# Shaping a nanobody against a Bacillota ASCH domain protein

The target is an ASCH domain-containing protein from Bacillota: MIYKMKLLENEFNNIKHNGKILEVRLNDEKRKNIKSGDEIIFYKLPYMKEYIGVYVEQVYVFSSFLEVYTKFPKEYFGYSNISMEEIMKKIYTIYTKEQEKVKGVMVIKFRVESKSYQ

The starting nanobody, numbered sequentially rather than by an antibody scheme: QVQLQESGGGLVQAGDSLRLSCAASGRTDLVGAMGWFRQAPGKEREFVAASDFNTDYADSVKGRFTISRNNAKNTVYLQMNSLKPEDTAVYYCVASNPFVVDVSRNPRDYAYWGQGTQVTVSS

Computed backbone of the complex, before any changes:
Amino acid sequence: MIYKMKLLENEFNNIKHNGKILEVRLNDEKRKNIKSGDEIIFYKLPYMKEYIGVYVEQVYVFSSFLEVYTKFPKEYFGYSNISMEEIMKKIYTIYTKEQEKVKGVMVIKFRVESKSYQ
Amino acid sequence: QVQLQESGGGLVQAGDSLRLSCAASGRTDLVGAMGWFRQAPGKEREFVAASDFNTDYADSVKGRFTISRNNAKNTVYLQMNSLKPEDTAVYYCVASNPFVVDVSRNPRDYAYWGQGTQVTVSS
Repeated sequence: MIYKMKLLENEFNNIKHNGKILEVRLNDEKRKNIKSGDEIIFYKLPYMKEYIGVYVEQVYVFSSFLEVYTKFPKEYFGYSNISMEEIMKKIYTIYTKEQEKVKGVMVIKFRVESKSYQ
Repeated sequence: QVQLQESGGGLVQAGDSLRLSCAASGRTDLVGAMGWFRQAPGKEREFVAASDFNTDYADSVKGRFTISRNNAKNTVYLQMNSLKPEDTAVYYCVASNPFVVDVSRNPRDYAYWGQGTQVTVSS
């Protein structure tokens, strides 16, 4: 399967420049079928003219965002100088705690195989 | 953090066409799907059309209305052809969070709402 997803510019750039290999989303019905060997095309917001193709290596499911960012080194998300408190603040500007509780959280470990196409 | 501004509403006769526009401003990198709902007097809000990776239309407007987007301008358009009196409503521009579902017919999936623009179709 090939999935299309969007990334904020800084997250997109973290794939290109900062070693990001983990992406975090709600474990919603649209994404529950993503598995190892699937492909994702990440589009750079806001204009979606740049994109990166990746292969899914592994998918993990957690009950909370806090568990995710506690479990994995920050570098795998492309972060270096951001505190846990700052990460949680950013996450909850995008998602609500009710969404987290109802859906749970998924982590997609991926490997870049293709160049950005413009 | 995202503001939506509609324009293009008005009074027209049945059979006429009208084009609505909606521009997003503010944190436009937090805009996913964009679309339109409408509300006639005394009725609930009803899905009209939405655009993201996919495009969806309400059955009542399919073939008559066309949604389009200019992402560089953060603007969505609704071309409304063959208008009928039952199309009379306030039309609301809507936008969703880009990290959740694609287009949706559920108003709760849209975080951002415009003030609305009146469309009146006389017979």

Every structure and binding outcome here is computed, not measured.

## The CDR2 contacts and surrounding loops

Do the binder swaps D29P, D52Q, F53D and N97Y loosen its hold on the target? Yes, the predicted hold is far weaker. In the parent, meaning the best design so far, Asp52 forms a salt bridge with target Lys6, and Phe53 rests against target Lys4, Lys6, Tyr43 and Met48. The swaps remove both that acid and that ring, but the variant has no reliable pose to show which loss matters.

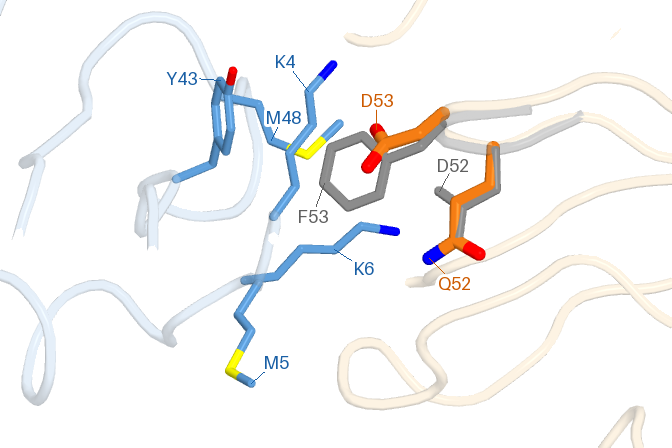
F53D and D52Q on the parent's pose near target Lys4, Lys6, Tyr43 and Met48, with old side chains gray, new ones orange and target residues blue. Each close-up shows one of several predicted models, with close polar atoms joined by dashes; some don't hold up in repeat predictions, and the text doesn't count them.

Do D52E, F53D, P98Y and F99M give the target a stronger partner? No, a much weaker one is predicted, with no clear placement. Glutamate keeps the charge at binder position 52, but the rings of Phe53 and Phe99 both go, plausibly taking much of the hydrophobic contact with them.

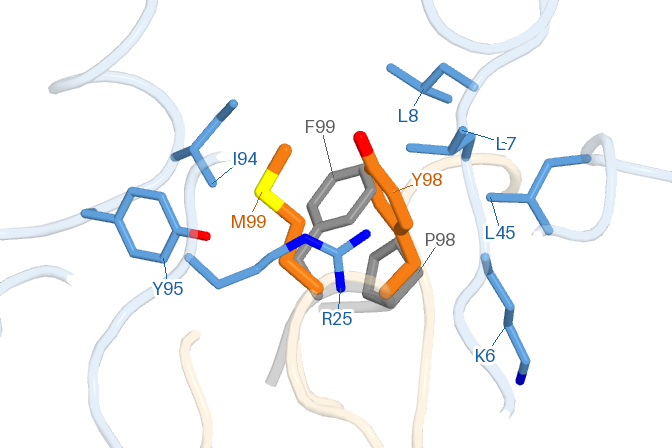
F99M and P98Y near target Leu8, Leu45, Ile94 and Tyr95.

Does a variant with D29Q, G32V, D52Q and P98S bind more poorly than the parent? Yes, far more poorly in the model. Both rings survive, but neutral Gln52 cannot form a salt bridge, and serine replaces the rigid Pro98 that lay against target Leu45. With the pose uncertain, these remain only suspects.

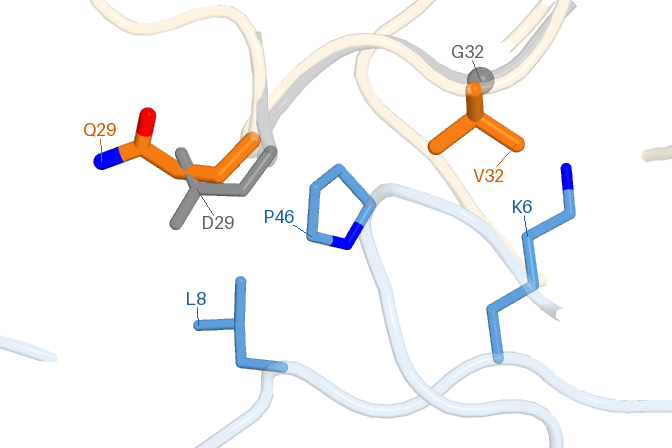
D29Q and G32V on the parent's pose near target Lys6, Leu8 and Pro46.

Is the binder at least as good with D29S, F53H, N97G and D102N? No, it is predicted to fall far short, and its position is unresolved. Histidine is more polar than Phe53, and glycine has no side chain to replace Asn97's hydrogen bond to the backbone of target Ile94. Either could contribute.

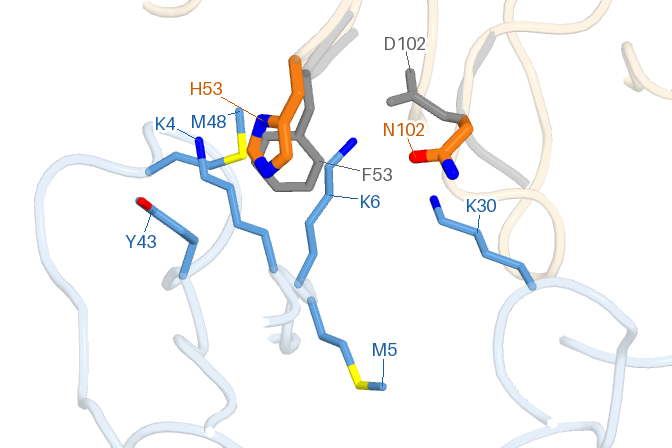
F53H and D102N on the parent's pose near target Lys6, Lys30, Tyr43 and Met48.

Will G32A and F53Y let the binder engage more strongly? No, modelled engagement is far weaker. This step adds only a methyl at Gly32, which grazes target Lys6, and a hydroxyl on Phe53. Space may be tight, but there is no trustworthy pose to confirm a clash.

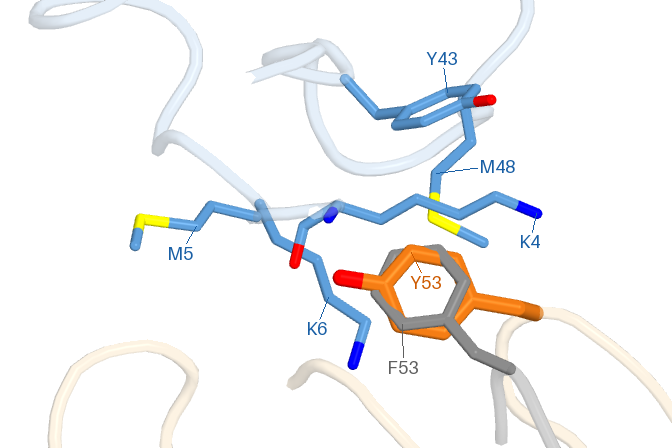
F53Y among target Lys4, Met5, Lys6, Tyr43 and Met48.

## CDR3 and the patch around target Ile94

Would F99V make the binder better? Probably not; its predicted binding is far worse, and it finds no dependable pose. The parent's Phe99 reaches target Leu8, Leu45, Ile94 and Tyr95. Valine is hydrophobic too, but short and branched, so this lone swap suggests that the patch needs a larger side chain.

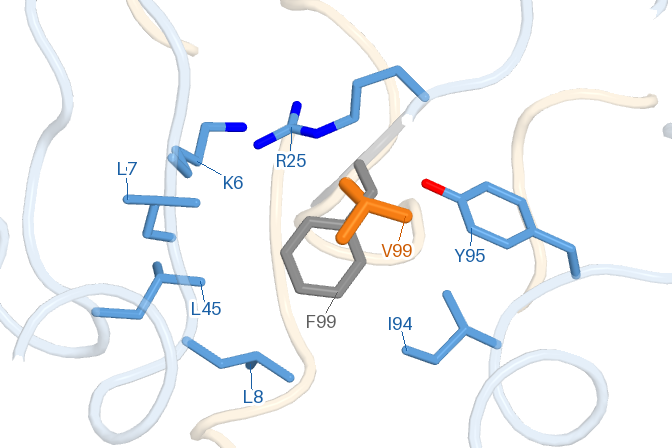
F99V near target Leu8, Leu45, Ile94 and Tyr95.

Do G32S and N97S reduce the binder's hold? Yes, the computed hold drops sharply, leaving the pose in doubt. Serine can form hydrogen bonds, but may be too short to reach the backbone of target Ile94 as Asn97 does. The effect of G32S cannot be separated out.

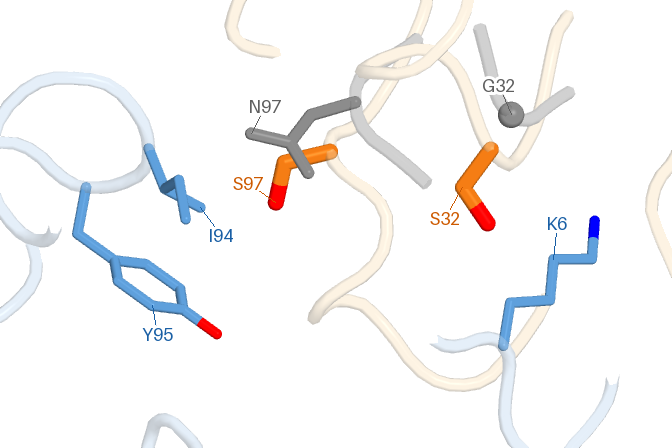
N97S and G32S near target Lys6, Ile94 and Tyr95.

Do L30I and N97F make a stronger partner? No, a far weaker one is expected, with no settled binding position. Binder Leu30 only brushes target Leu8, and isoleucine is a close relative. N97F seems the likelier cause, since a phenyl ring cannot replace Asn97's hydrogen bond, though neither swap is tested alone.

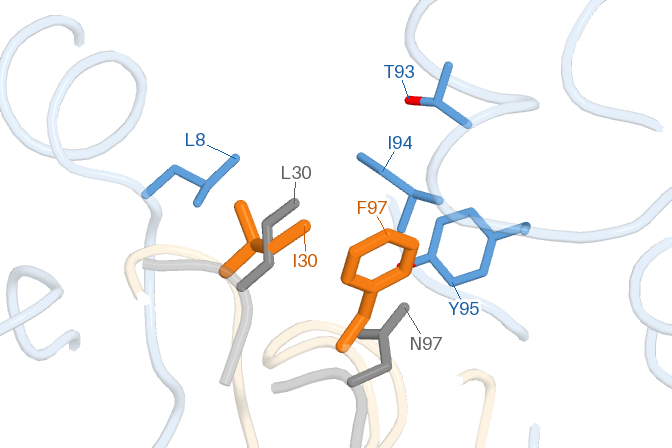
N97F and L30I near target Leu8, Thr93, Ile94 and Tyr95.

Is binding poorer with F53R, N97L, F99I and D102R? Yes, predicted binding is much poorer. The binder gives up both rings and Asn97's amide, and gains positive charges where the parent faces target Lys4, Lys6 and Lys30. Repulsion could add to the lost packing, although the new contacts cannot be determined.

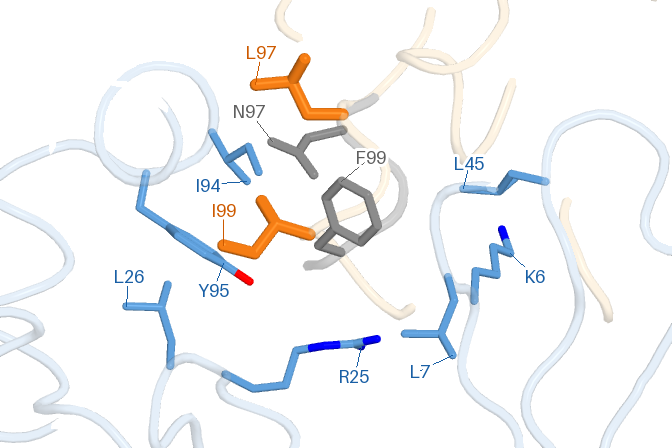
F99I and N97L on the parent's pose near target Arg25, Leu45, Ile94 and Tyr95.

Can a variant with D29V, F53Y, P98Q and V101S match the parent? No, it falls far below in the prediction and lacks a convincing pose. It alters the ring beside target Tyr43 and the proline against target Leu45. Both steps containing F53Y fare badly, which makes that hydroxyl suspect without isolating it.

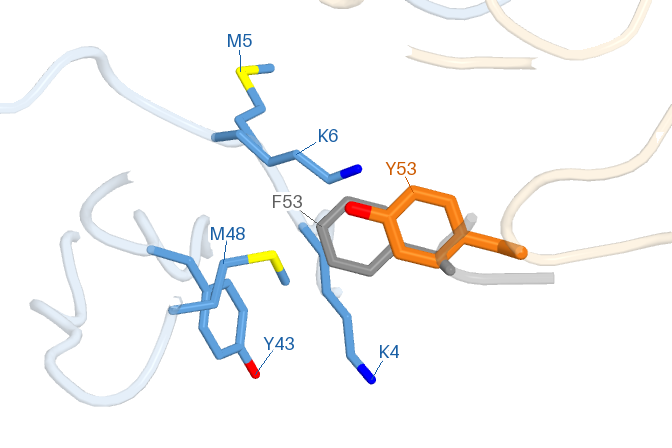
F53Y beside target Lys4, Lys6, Tyr43 and Met48.

## The loops around target Leu8

Will D29P and G32L let the binder engage the target more strongly? No, about as strongly in the model. Asp29's contact with target Leu8 and Gly32's light touch on target Lys6 disappear, and neither replacement makes a lasting contact. The binder adopts a different pose, so this says little about what the original one tolerates. The starting design remains the parent.

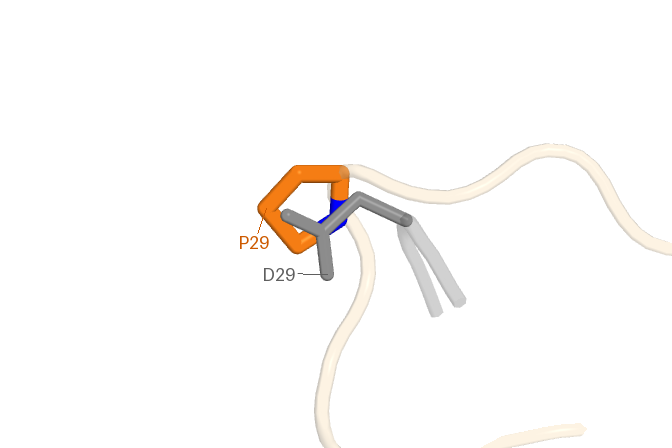
D29P with the old binder laid onto the new pose, and no target residue close enough to draw.

Would F99Y improve the binder? Probably, yes: predicted binding is better. Tyr99 keeps Phe99's contacts with target Leu8, Ile94 and Tyr95, along with the hydrogen bond from its own backbone to target Arg31. It trades target Leu45 for Leu7 and Arg25, and adds a hydrogen bond to the backbone of Leu8.

Tyrosine seems to suit a hydrophobic patch with polar backbone within reach, keeping the ring that valine lacked while offering a hydroxyl. Binder Leu30, Pro98 and Val100 also settle against target Leu8, Lys6 and Leu26, respectively. This variant becomes the parent.

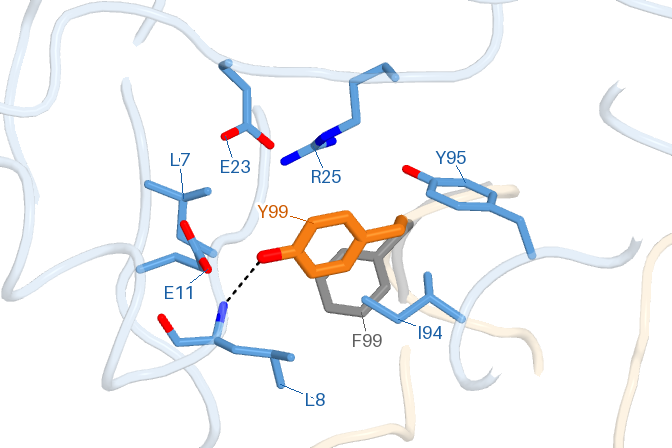
F99Y among target Leu7, Leu8, Glu11, Glu23, Arg25, Ile94 and Tyr95.

## The rim of the interface

Do V31I and V101S weaken the hold? No, the predicted hold becomes firmer. Before and after, binder position 31 only skims target Leu45, and position 101 only skims target Lys30. The differences lie elsewhere: binder Arg27 gains a hydrogen bond to target Thr93, Leu30 meets target Ile94, and Asp52 nestles against target Lys6, while Val100 leaves target Leu26. The swaps may act by adjusting the loops, and both carry forward.

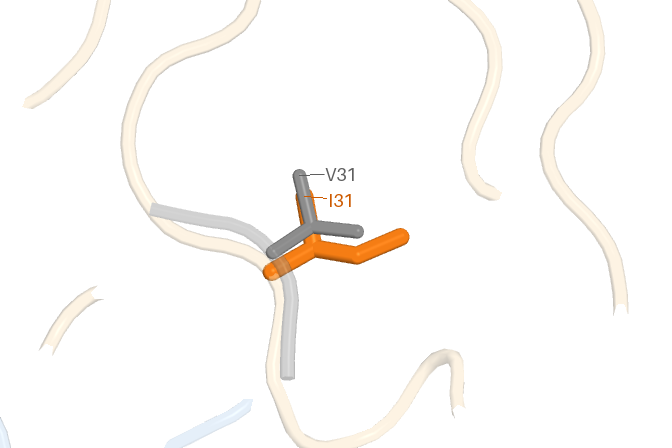
V31I, with no target residue near enough to draw.

Do D29V and T55P offer the target a stronger partner than this new parent? No, a far weaker one is predicted. Val29 still touches target Leu8, and binder position 55 has no steady contact either way. Yet the binder loses Arg27's hydrogen bond to target Thr93, Leu30's contact with target Ile94, and Tyr99's backbone bond to target Arg31. Branched valine or rigid proline may distort the loops, and neither is kept.

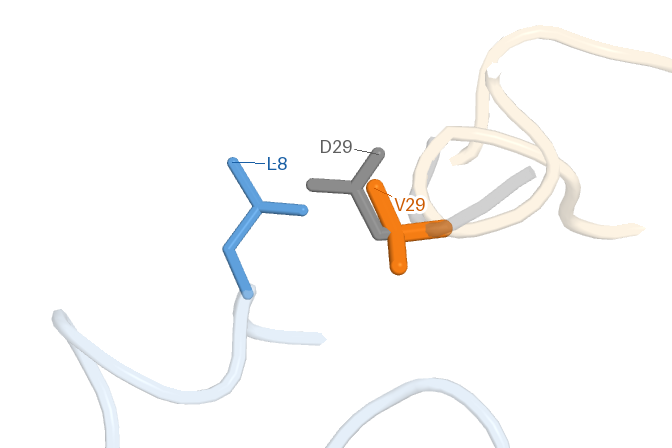
D29V beside target Leu8.

Does the variant with N54E, V100I, V103G and R105P bind more poorly than the parent? No, it is predicted to bind more strongly. Ile100 stays against target Tyr95 but loses Val100's backbone hydrogen bond to target Lys30. The other swapped positions make no lasting contact before or after. Binder Asp29 also leaves target Leu8, and Asp52 loses its packing against target Lys6 while keeping the salt bridge.

These changes do not explain the gain. Adding glutamate and removing arginine makes the binder more negative, which might suit this lysine-rich site. All four swaps are kept.

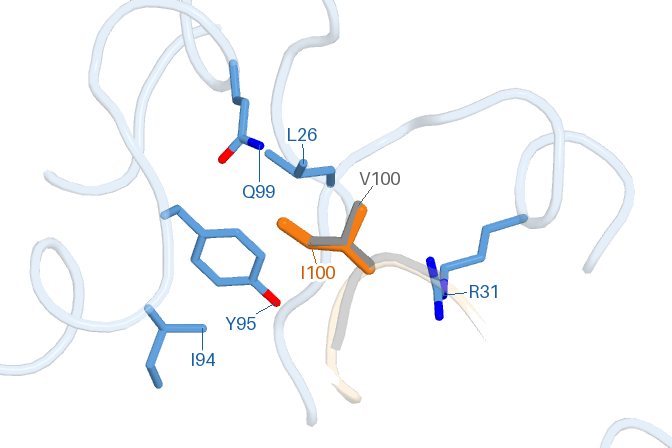
V100I near target Leu26, Arg31, Ile94, Tyr95 and Gln99.

## The interface as a whole

The best design carries V31I, N54E, F99Y, V100I, V101S, V103G and R105P. It is predicted to bind far better than the starting nanobody, with a confidently modelled interface.

Its sequence is: QVQLQESGGGLVQAGDSLRLSCAASGRTDLIGAMGWFRQAPGKEREFVAASDFETDYADSVKGRFTISRNNAKNTVYLQMNSLKPEDTAVYYCVASNPYISDGSPNPRDYAYWGQGTQVTVSS

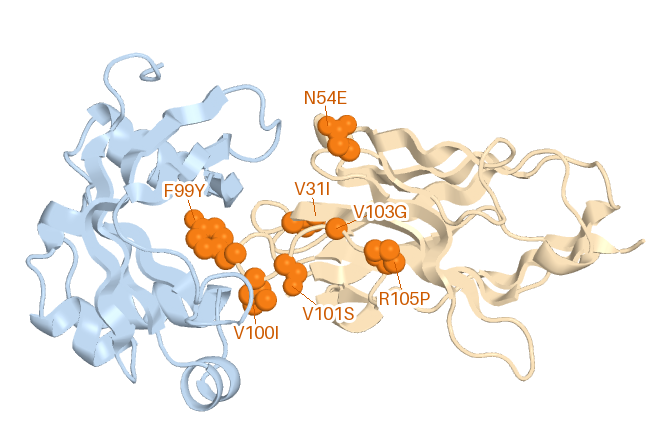
The final complex, with the target pale blue, the binder pale orange and side chains that differ from the start as orange spheres.

The predictions favor tyrosine at binder position 99, lying against target Leu7, Leu8, Arg25, Ile94 and Tyr95 and hydrogen bonding to the Leu8 backbone. This is the only gain traced to a single swap. Around it, the favored design has nonpolar side chains: Leu30 on target Leu8 and Ile94, Pro98 on target Lys6 and Leu45, and Ile100 on target Tyr95.

They also favor keeping Phe53 against target Lys4, Lys6, Tyr43 and Met48, the acids Asp52 and Asp102 in salt bridges with target Lys6, and Asn97's amide at the backbone of target Ile94, although these positions were only changed alongside others. At the edges, binder Arg27 bonds to target Thr93, and framework Asn71 rests on target Tyr47.

The clearest thing to avoid is shrinking position 99 to valine. The predictions also discourage combinations that replace Phe53 or Asn97, or neutralize Asp52. Rim positions deserve care too, since swaps with little direct contact accompany both predicted gains and a large predicted loss.